Researcher: The target is a group-specific protein from Bacillales: MIQVQIDEKQVLDIARNEIKAKLEKVESEFVFWDLKTLCEKTCMSRSFVLETFFFLPDFPRHKVGTKWLIPAKEASEFLLKWLKQQPRS

The starting binder is a nanobody: EVQLVESGGGLVQPGGSLRLSCAASGFTFSNYFMSWVRQAPGKGLEWIGEISRKDNIGYNPSLKSLVTISRDNSKNTLYLQMNSLRAEDTATYYCTAISEDNDDPDDEADYWGQGTTVTVSS

The two are predicted to dock like this:
């Protein structure tokens, strides 16, 4: 059996970097979307978004100053239900 | 030259009504989303509502029962009807114009009026 001597500091640095990368991804997924990101994530134009679902009472949105912030998880859940209600044609 | 000129502001008693107008020039009015925003003294901007090019309207839920937005593309004019006014409605009211191609990272409108002041005081 070959026993490999591993530098514990190198292992901790690799683990720390991997944990940091995963935390940054999780934080990004839990951040509010701006309106541009909402349009990109839905593959819809700004005009279409604003004309259809954006101002529905139950669509999660917040206006801070001039900026729209959309909670990404709640918006995704809303849009899945909303899509099931749209005409198929 | 683009201009948005608000009018109709002034002093009104509590419970009163006002209709604000915003006269637009220098751009194709019918191609723009139009909005009303207000700022009370010492406070931040509060969005009132937005009317689309197809007359679909989104309102701030807290104001929906008090305001009505409309537009008349033949007169290049945006309107805000306000009813049952209270002291907290004292603010400067701004008209804004937003193109469908607006991609400002903070959703800043393409054009702003200079505002009209509404004072609600007994």
């Amino acid at each position: 059996m070959i026993q490999v001597q591993i530098d514990e500091k190198q292992v901790l640095d690799i683990a720390r970097n991997e944990i940091k990368a995963k935390l940054e991804k999780v934080e990004s997924e839990f951040v509010f979307w701006d309106l541009k990101t909402l349009c990109e994530k839905t593959c819809m134009s700004r005009s279409f978004v604003l004309e259809t679902f954006f101002f529905l009472p139950d669509f999660p949105r917040h206006k801070v100053g001039t900026k729209w912030l959309i909670p990404a998880k709640e918006a995704s859940e809303f849009l899945l239900k909303w899509l099931k209600q749209q005409p198929r044609s | 030259e683009v201009q948005l000129v608000e009018s109709g502001g002034g002093l009104v008693q509590p419970g009163g009504s006002l209709r604000l107008s915003c006269a637009a020039s220098g751009f194709t009015f019918s191609n723009y989303f139009m909005s009303w925003v207000r700022q009370a003294p010492g406070k931040g901007l509060e969005w009132i509502g937005e009317i689309s090019r197809k007359d679909n309207i989104g309102y701030n839920p807290s104001l929906k029962s008090l305001v009505t937005i409309s537009r008349d593309n033949s007169k290049n004019t945006l309107y805000l009807q306000m009813n049952s006014l209270r002291a907290e409605d004292t603010a400067t009211y701004y008209c804004t114009a937003i193109s469908e191609d607006n991609d400002d990272p903070d959703d800043e409108a393409d054009y702003w009026g200079q505002g009209t002041t509404v004072t609600v005081s007994s």

Numbering sequentially along each chain, where do they meet?

Modeller: The nanobody's CDR1 and CDR2 loops face the target's helical residues Ser47, Leu50 and Glu51 and its loop residue Phe55. Framework Trp47 rests against target Phe55, Lys63 and Trp68, while CDR3 reaches target Leu35 and the stretch from Thr66 to Trp68. All structures and binding outcomes here are computational estimates, and none has been measured.

Researcher: Binder Asp106, in CDR3, makes backbone hydrogen bonds with target Thr66 and Lys67 and a salt bridge to that lysine. Does D106G strengthen or weaken the complex?

Modeller: It is predicted to weaken it, so the starting design remains the incumbent, our best so far. The variant cannot be placed reliably. Glycine removes the charge and probably loosens the backbone.

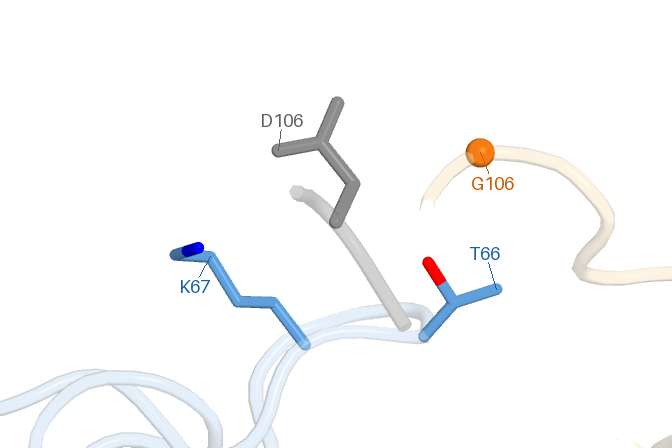
D106G laid onto the earlier pose, with the old side chain gray, the new residue orange, and target Thr66 and Lys67 blue. Each close-up shows one of several predicted models, with close polar atoms joined by dashes; the text follows the consensus of the predictions, so the two can differ.

Researcher: Binder Ser52, in CDR2, hydrogen-bonds to target Glu51. Does S52T enhance binding?

Modeller: Yes, predicted binding improves, and S52T is carried forward. Threonine keeps the bond and nestles against target Glu51 and Phe55, while binder Lys54 gains contact with that glutamate. The added methyl group likely fills spare room.

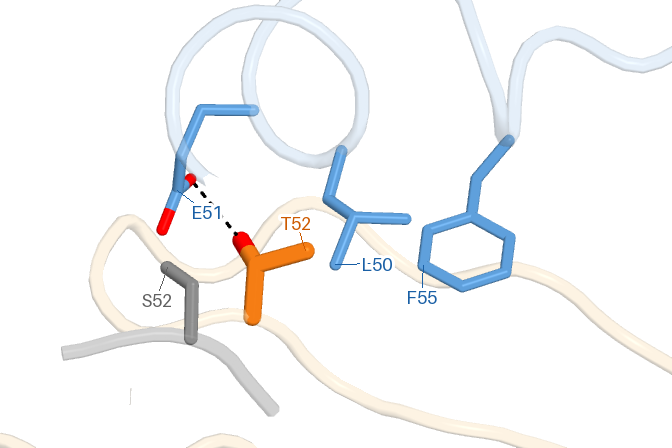
S52T with target Leu50, Glu51 and Phe55.

Researcher: Binder Asn102, in CDR3, hydrogen-bonds through its backbone to target Arg46. Is the effect of N102D on affinity positive, negative or null?

Modeller: Strongly negative in the predictions, with no dependable pose, so the incumbent stays. An acid near arginine might look attractive, and the contacts do not explain the loss.

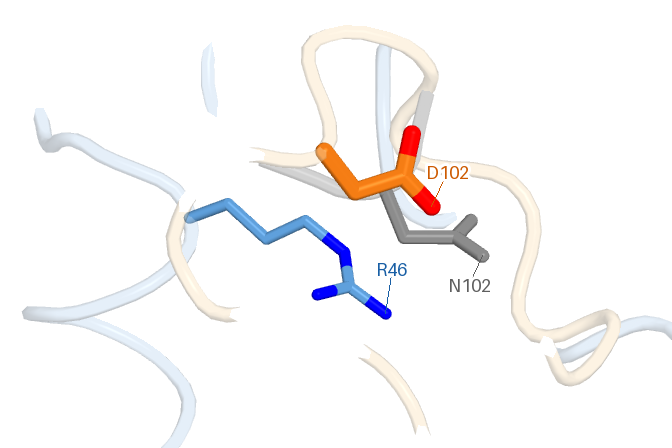
N102D laid onto the earlier pose, beside target Arg46.

Researcher: In CDR2, Arg53 forms a salt bridge with target Glu51, Lys54 leans on it, and both backbones hydrogen-bond to it. Do R53S and K54N together strengthen or weaken the complex?

Modeller: They greatly weaken the modelled complex and are dropped. The binding geometry becomes uncertain. Two short polar side chains may cover the glutamate poorly, but neither mutation can be blamed individually.

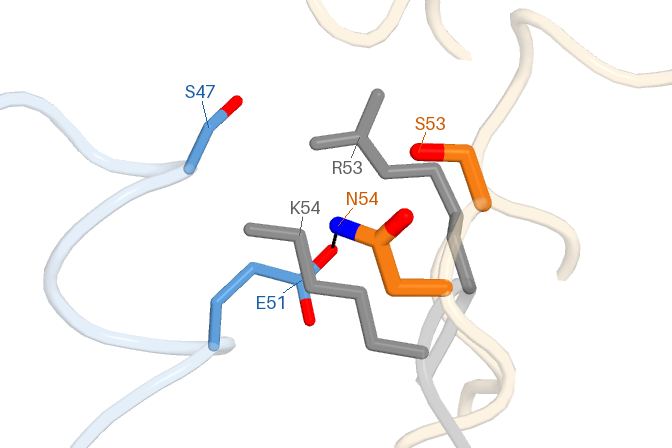
R53S and K54N with target Ser47 and Glu51.

Researcher: In CDR3, Glu100 grazes target Arg46 and Ser47, and Ala109 has no lasting contact. Does E100P with A109P enhance binding?

Modeller: Yes, computed binding improves, making this the incumbent. Pro100 brushes target Ser47 and Pro109 sits against target Thr66, although binder Thr52 and Arg53 lose hydrogen bonds to target Glu51. The prolines may stiffen the loop in a useful shape, but their separate contributions are unknown.

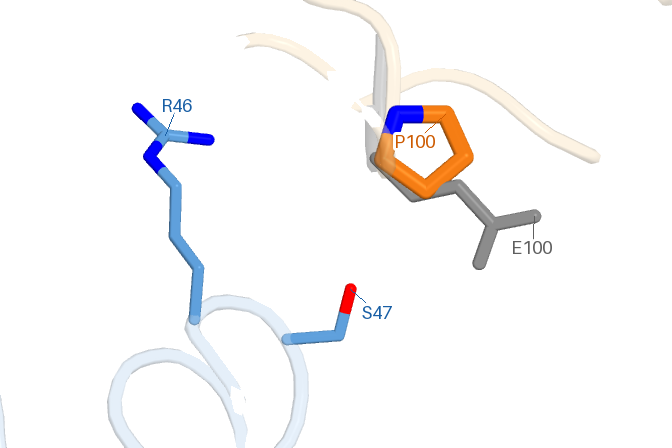
E100P with target Arg46 and Ser47.

Researcher: Binder Lys54 lies against target Glu51, and binder Pro109 against target Thr66. Is the effect of K54Q with P109Y positive, negative or null?

Modeller: Negative: predicted affinity falls sharply, and neither is kept. No clear pose emerges. Losing a positive charge near the glutamate could matter, as could replacing compact proline with a bulky aromatic.

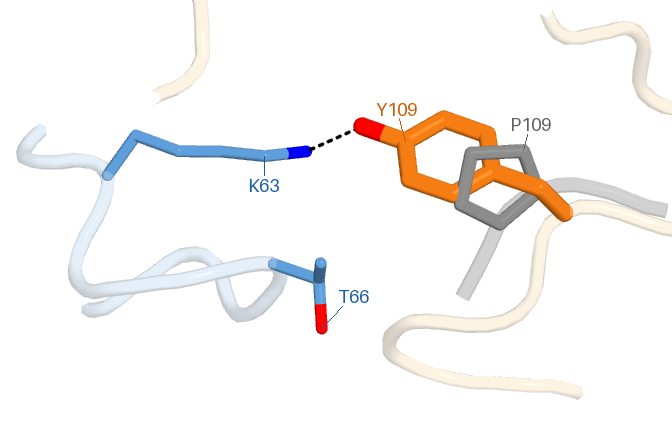
P109Y with target Lys63 and Thr66.

Researcher: Phe33, in CDR1, covers target Ser47, Leu50 and Glu51, while binder Asp106 still bonds to target Thr66 and Lys67. Do F33N and D106Q strengthen or weaken the complex?

Modeller: They are expected to weaken it greatly, so the incumbent stands. The variant's placement is unresolved. Given D106G, losing the aspartate plausibly contributes, though this step does not separate the mutations.

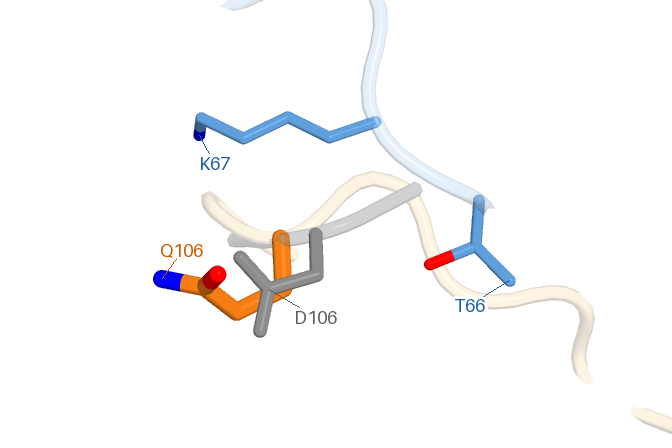
D106Q with target Thr66 and Lys67.

Researcher: Binder Asn102 now only skims target Arg46. Does N102R enhance binding?

Modeller: No, predicted binding is much reduced, and asparagine stays. The new arginine presses against target Arg46, and the pose shifts, plausibly through charge repulsion. Binder Glu50 gains a salt bridge to target Arg46, but it and binder Trp47 leave target Phe55, and binder Pro105 loses its bond to target Lys67.

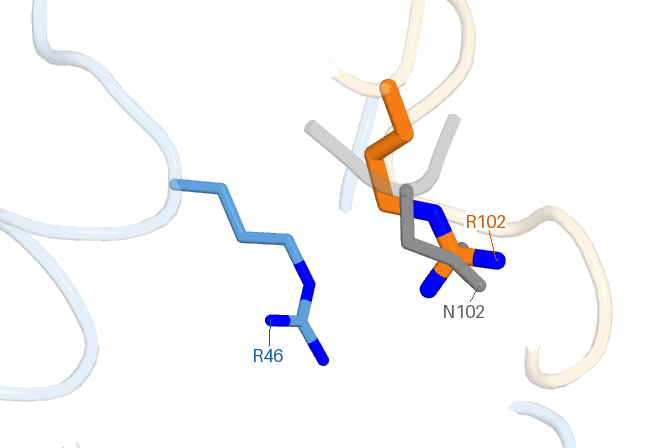
N102R with target Arg46.

Researcher: Binder Phe33 contacts target Ser47, Leu50 and Glu51, and binder Arg53 has a salt bridge to that glutamate. Is the effect of F33N with R53I positive, negative or null?

Modeller: Positive for computed affinity, so both join the incumbent. Asn33 and Ile53 only lightly touch target Leu50 and Glu51, respectively. However, binder Thr52 and the Lys54 backbone gain hydrogen bonds to target Glu51, and binder Asn56 bonds to the backbone of target Leu50. Smaller side chains may let CDR2 settle against the helix, with credit going to the pair.

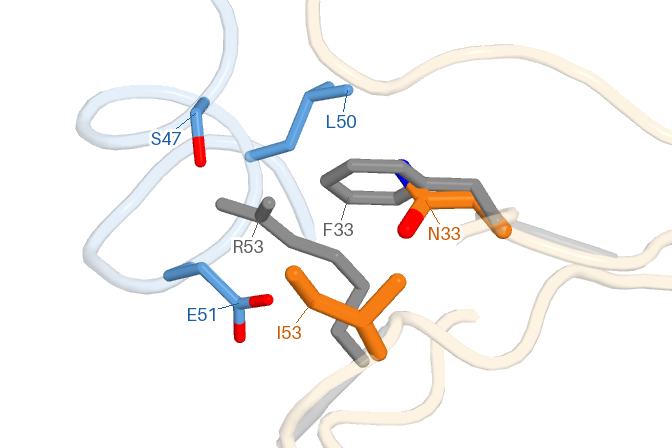
F33N and R53I with target Ser47, Leu50 and Glu51.

Researcher: Gly58, in CDR2, grazes target Phe55. Asp107, in CDR3, forms a salt bridge with target Arg46, contacts target Lys67 and Trp68, and hydrogen-bonds to the latter's backbone. Do G58F and D107Q strengthen or weaken the complex?

Modeller: They severely weaken the predicted complex and are discarded. Without a trustworthy pose, crowding by phenylalanine and loss of the aspartate's charge both remain possible causes.

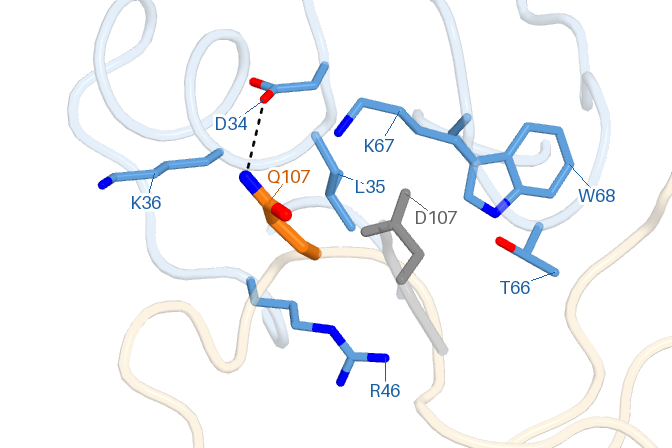
D107Q with target residues including Arg46, Lys67 and Trp68.

Researcher: Binder Ile98, in CDR3, makes marginal contact with target Arg46. Does I98T enhance binding?

Modeller: No, modelled binding is essentially unaltered, and isoleucine stays. Threonine has no persistent target contact, suggesting that this side chain contributes little.

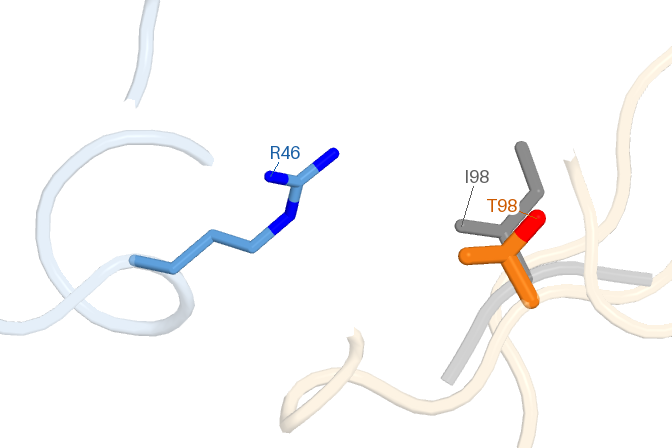
I98T with target Arg46.

Researcher: Its neighbour Ser99 has no stable contact with the target. Is the effect of S99T positive, negative or null?

Modeller: About null for predicted affinity, so the incumbent is unchanged. Thr99 gains a backbone hydrogen bond to target Arg46, which apparently brings little net benefit.

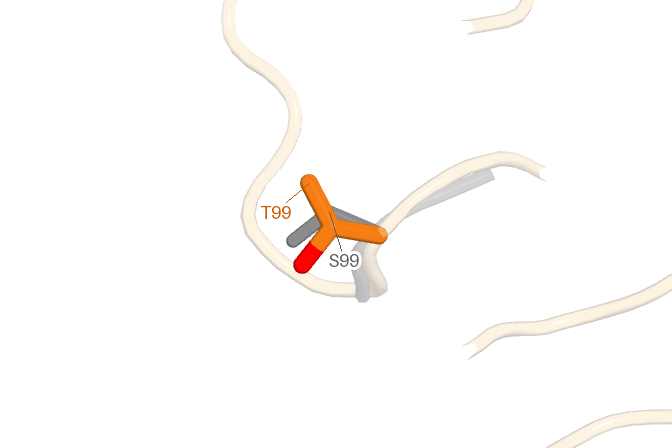
S99T, with no target residue close enough to be drawn.

Researcher: In CDR3, Pro100 brushes target Arg46 and Ser47, while Asp101 lacks a regular target partner. Do P100N and D101S strengthen or weaken the complex?

Modeller: They are predicted to weaken it greatly, and neither is retained. Asn100 hydrogen-bonds to both target residues and Ser101 grazes the arginine. Despite further gains nearby, binder Pro105 and Asp106 lose their backbone bonds along target Thr66 and Lys67. The loop seems to trade valuable bonds for less useful ones.

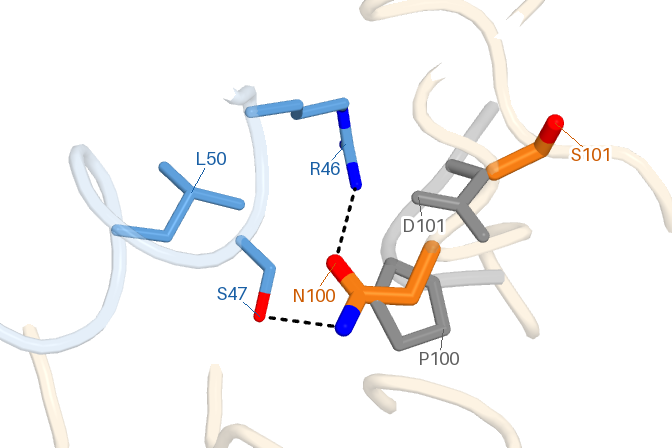
P100N and D101S with target Arg46, Ser47 and Leu50.

Researcher: In CDR2, Glu50 rests on target Phe55, and the Tyr59 backbone hydrogen-bonds to target Arg61. Does E50P with Y59D enhance binding?

Modeller: No, computed binding drops steeply, so the incumbent holds. No convincing arrangement emerges. Proline could distort the nanobody's strand, or losing tyrosine could disturb local packing.

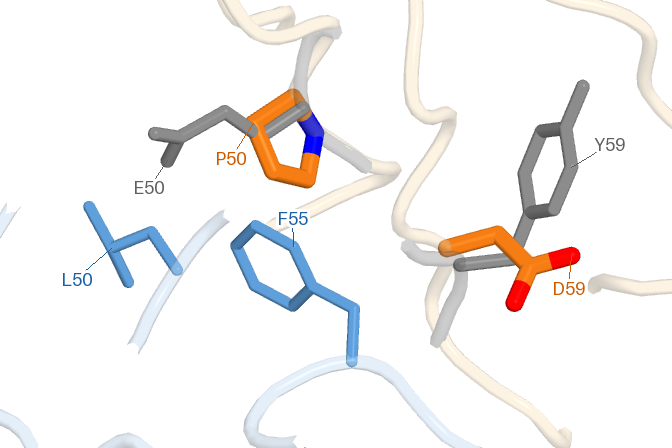
E50P and Y59D laid onto the earlier pose, with target Leu50 and Phe55.

Researcher: Binder Glu50 contacts target Phe55, and binder Ile53 just reaches target Glu51. Is the effect of E50I with I53R positive, negative or null?

Modeller: Strongly negative by prediction, so both are set aside. The pose is uncertain. Branched isoleucine may fit poorly at position 50, or the returning arginine may unsettle CDR2.

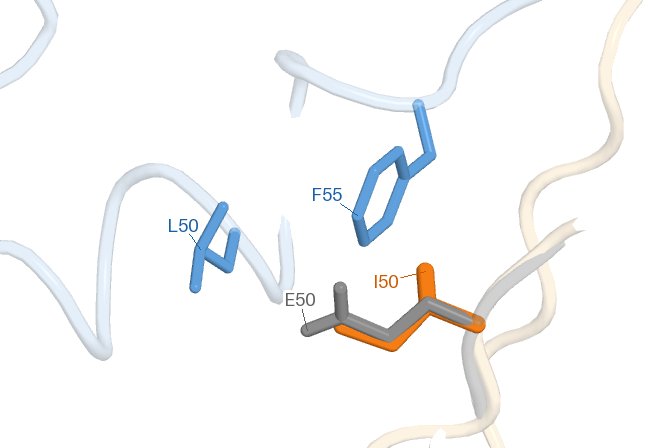
E50I laid onto the earlier pose, with target Leu50 and Phe55.

Researcher: Binder Asp107 pairs with target Arg46, lies against target Lys67 and Trp68, and bonds to the latter's backbone. Does D107N strengthen or weaken the complex?

Modeller: It weakens the modelled complex, so aspartate stays. Asparagine still touches target Trp68 and hydrogen-bonds to target Arg46 and the Thr66 backbone, but the salt bridge disappears, and binder Thr52 loses contact with target Phe55. Since the side chains are similar in size, charge probably matters here.

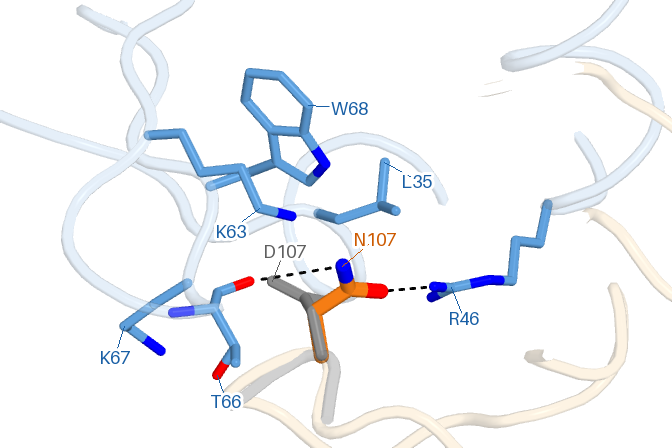
D107N with target residues including Arg46, Thr66 and Trp68.

Researcher: Binder Pro105, in CDR3, hydrogen-bonds through its backbone to target Lys67. Does P105Y enhance binding?

Modeller: No, it reduces predicted binding, and proline stays. Tyrosine reaches target Lys36 and binder Glu108 engages target Thr66, but binder Asp106 loses its backbone bonds and salt bridge. Proline likely holds its neighbour in position.

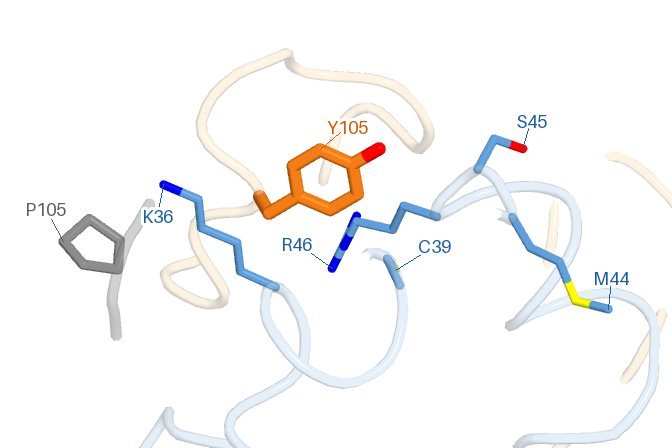
P105Y with the old binder laid onto the new pose, near target residues including Lys36 and Arg46.

Researcher: Which design is best overall?

Modeller: The one carrying F33N, S52T, R53I, E100P and A109P. Its predicted binding is far better than the starting design's, with moderate confidence in the interface. Its sequence is: EVQLVESGGGLVQPGGSLRLSCAASGFTFSNYNMSWVRQAPGKGLEWIGEITIKDNIGYNPSLKSLVTISRDNSKNTLYLQMNSLRAEDTATYYCTAISPDNDDPDDEPDYWGQGTTVTVSS

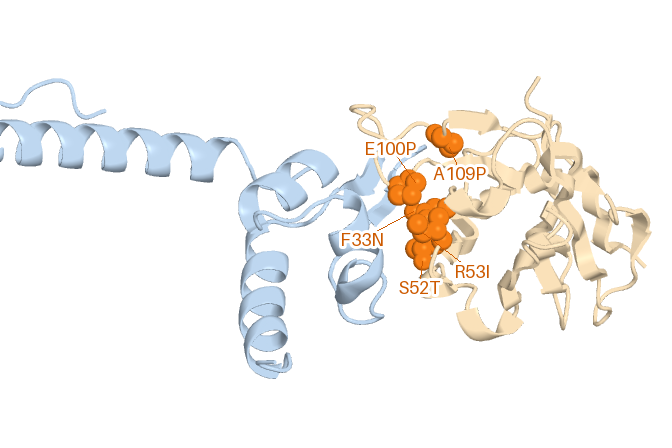
The final complex, with the target pale blue, the binder pale orange, and side chains differing from the start as orange spheres.

Researcher: What does this target want from a binder?

Modeller: The predictions favor aspartates at binder positions 106 and 107, pairing with target Lys67 and Arg46 and hydrogen-bonding along the stretch from Thr66 to Trp68. Binder Pro105 appears to support that arrangement, prolines at 100 and 109 help as a pair, and neutral Asn102 is preferred to aspartate or arginine.

Around target Phe55 and Glu51, they favor a small, branched hydroxyl side chain at binder position 52, and Asn33 together with Ile53. Binder Trp47, Glu50 and Lys54 supply packing, and Asn56 and Tyr59 add hydrogen bonds, though none of those five is varied alone.

They argue against removing either aspartate's charge, putting a positive charge beside target Arg46, or gaining CDR3 contacts at the expense of the backbone bonds to target Thr66 and Lys67.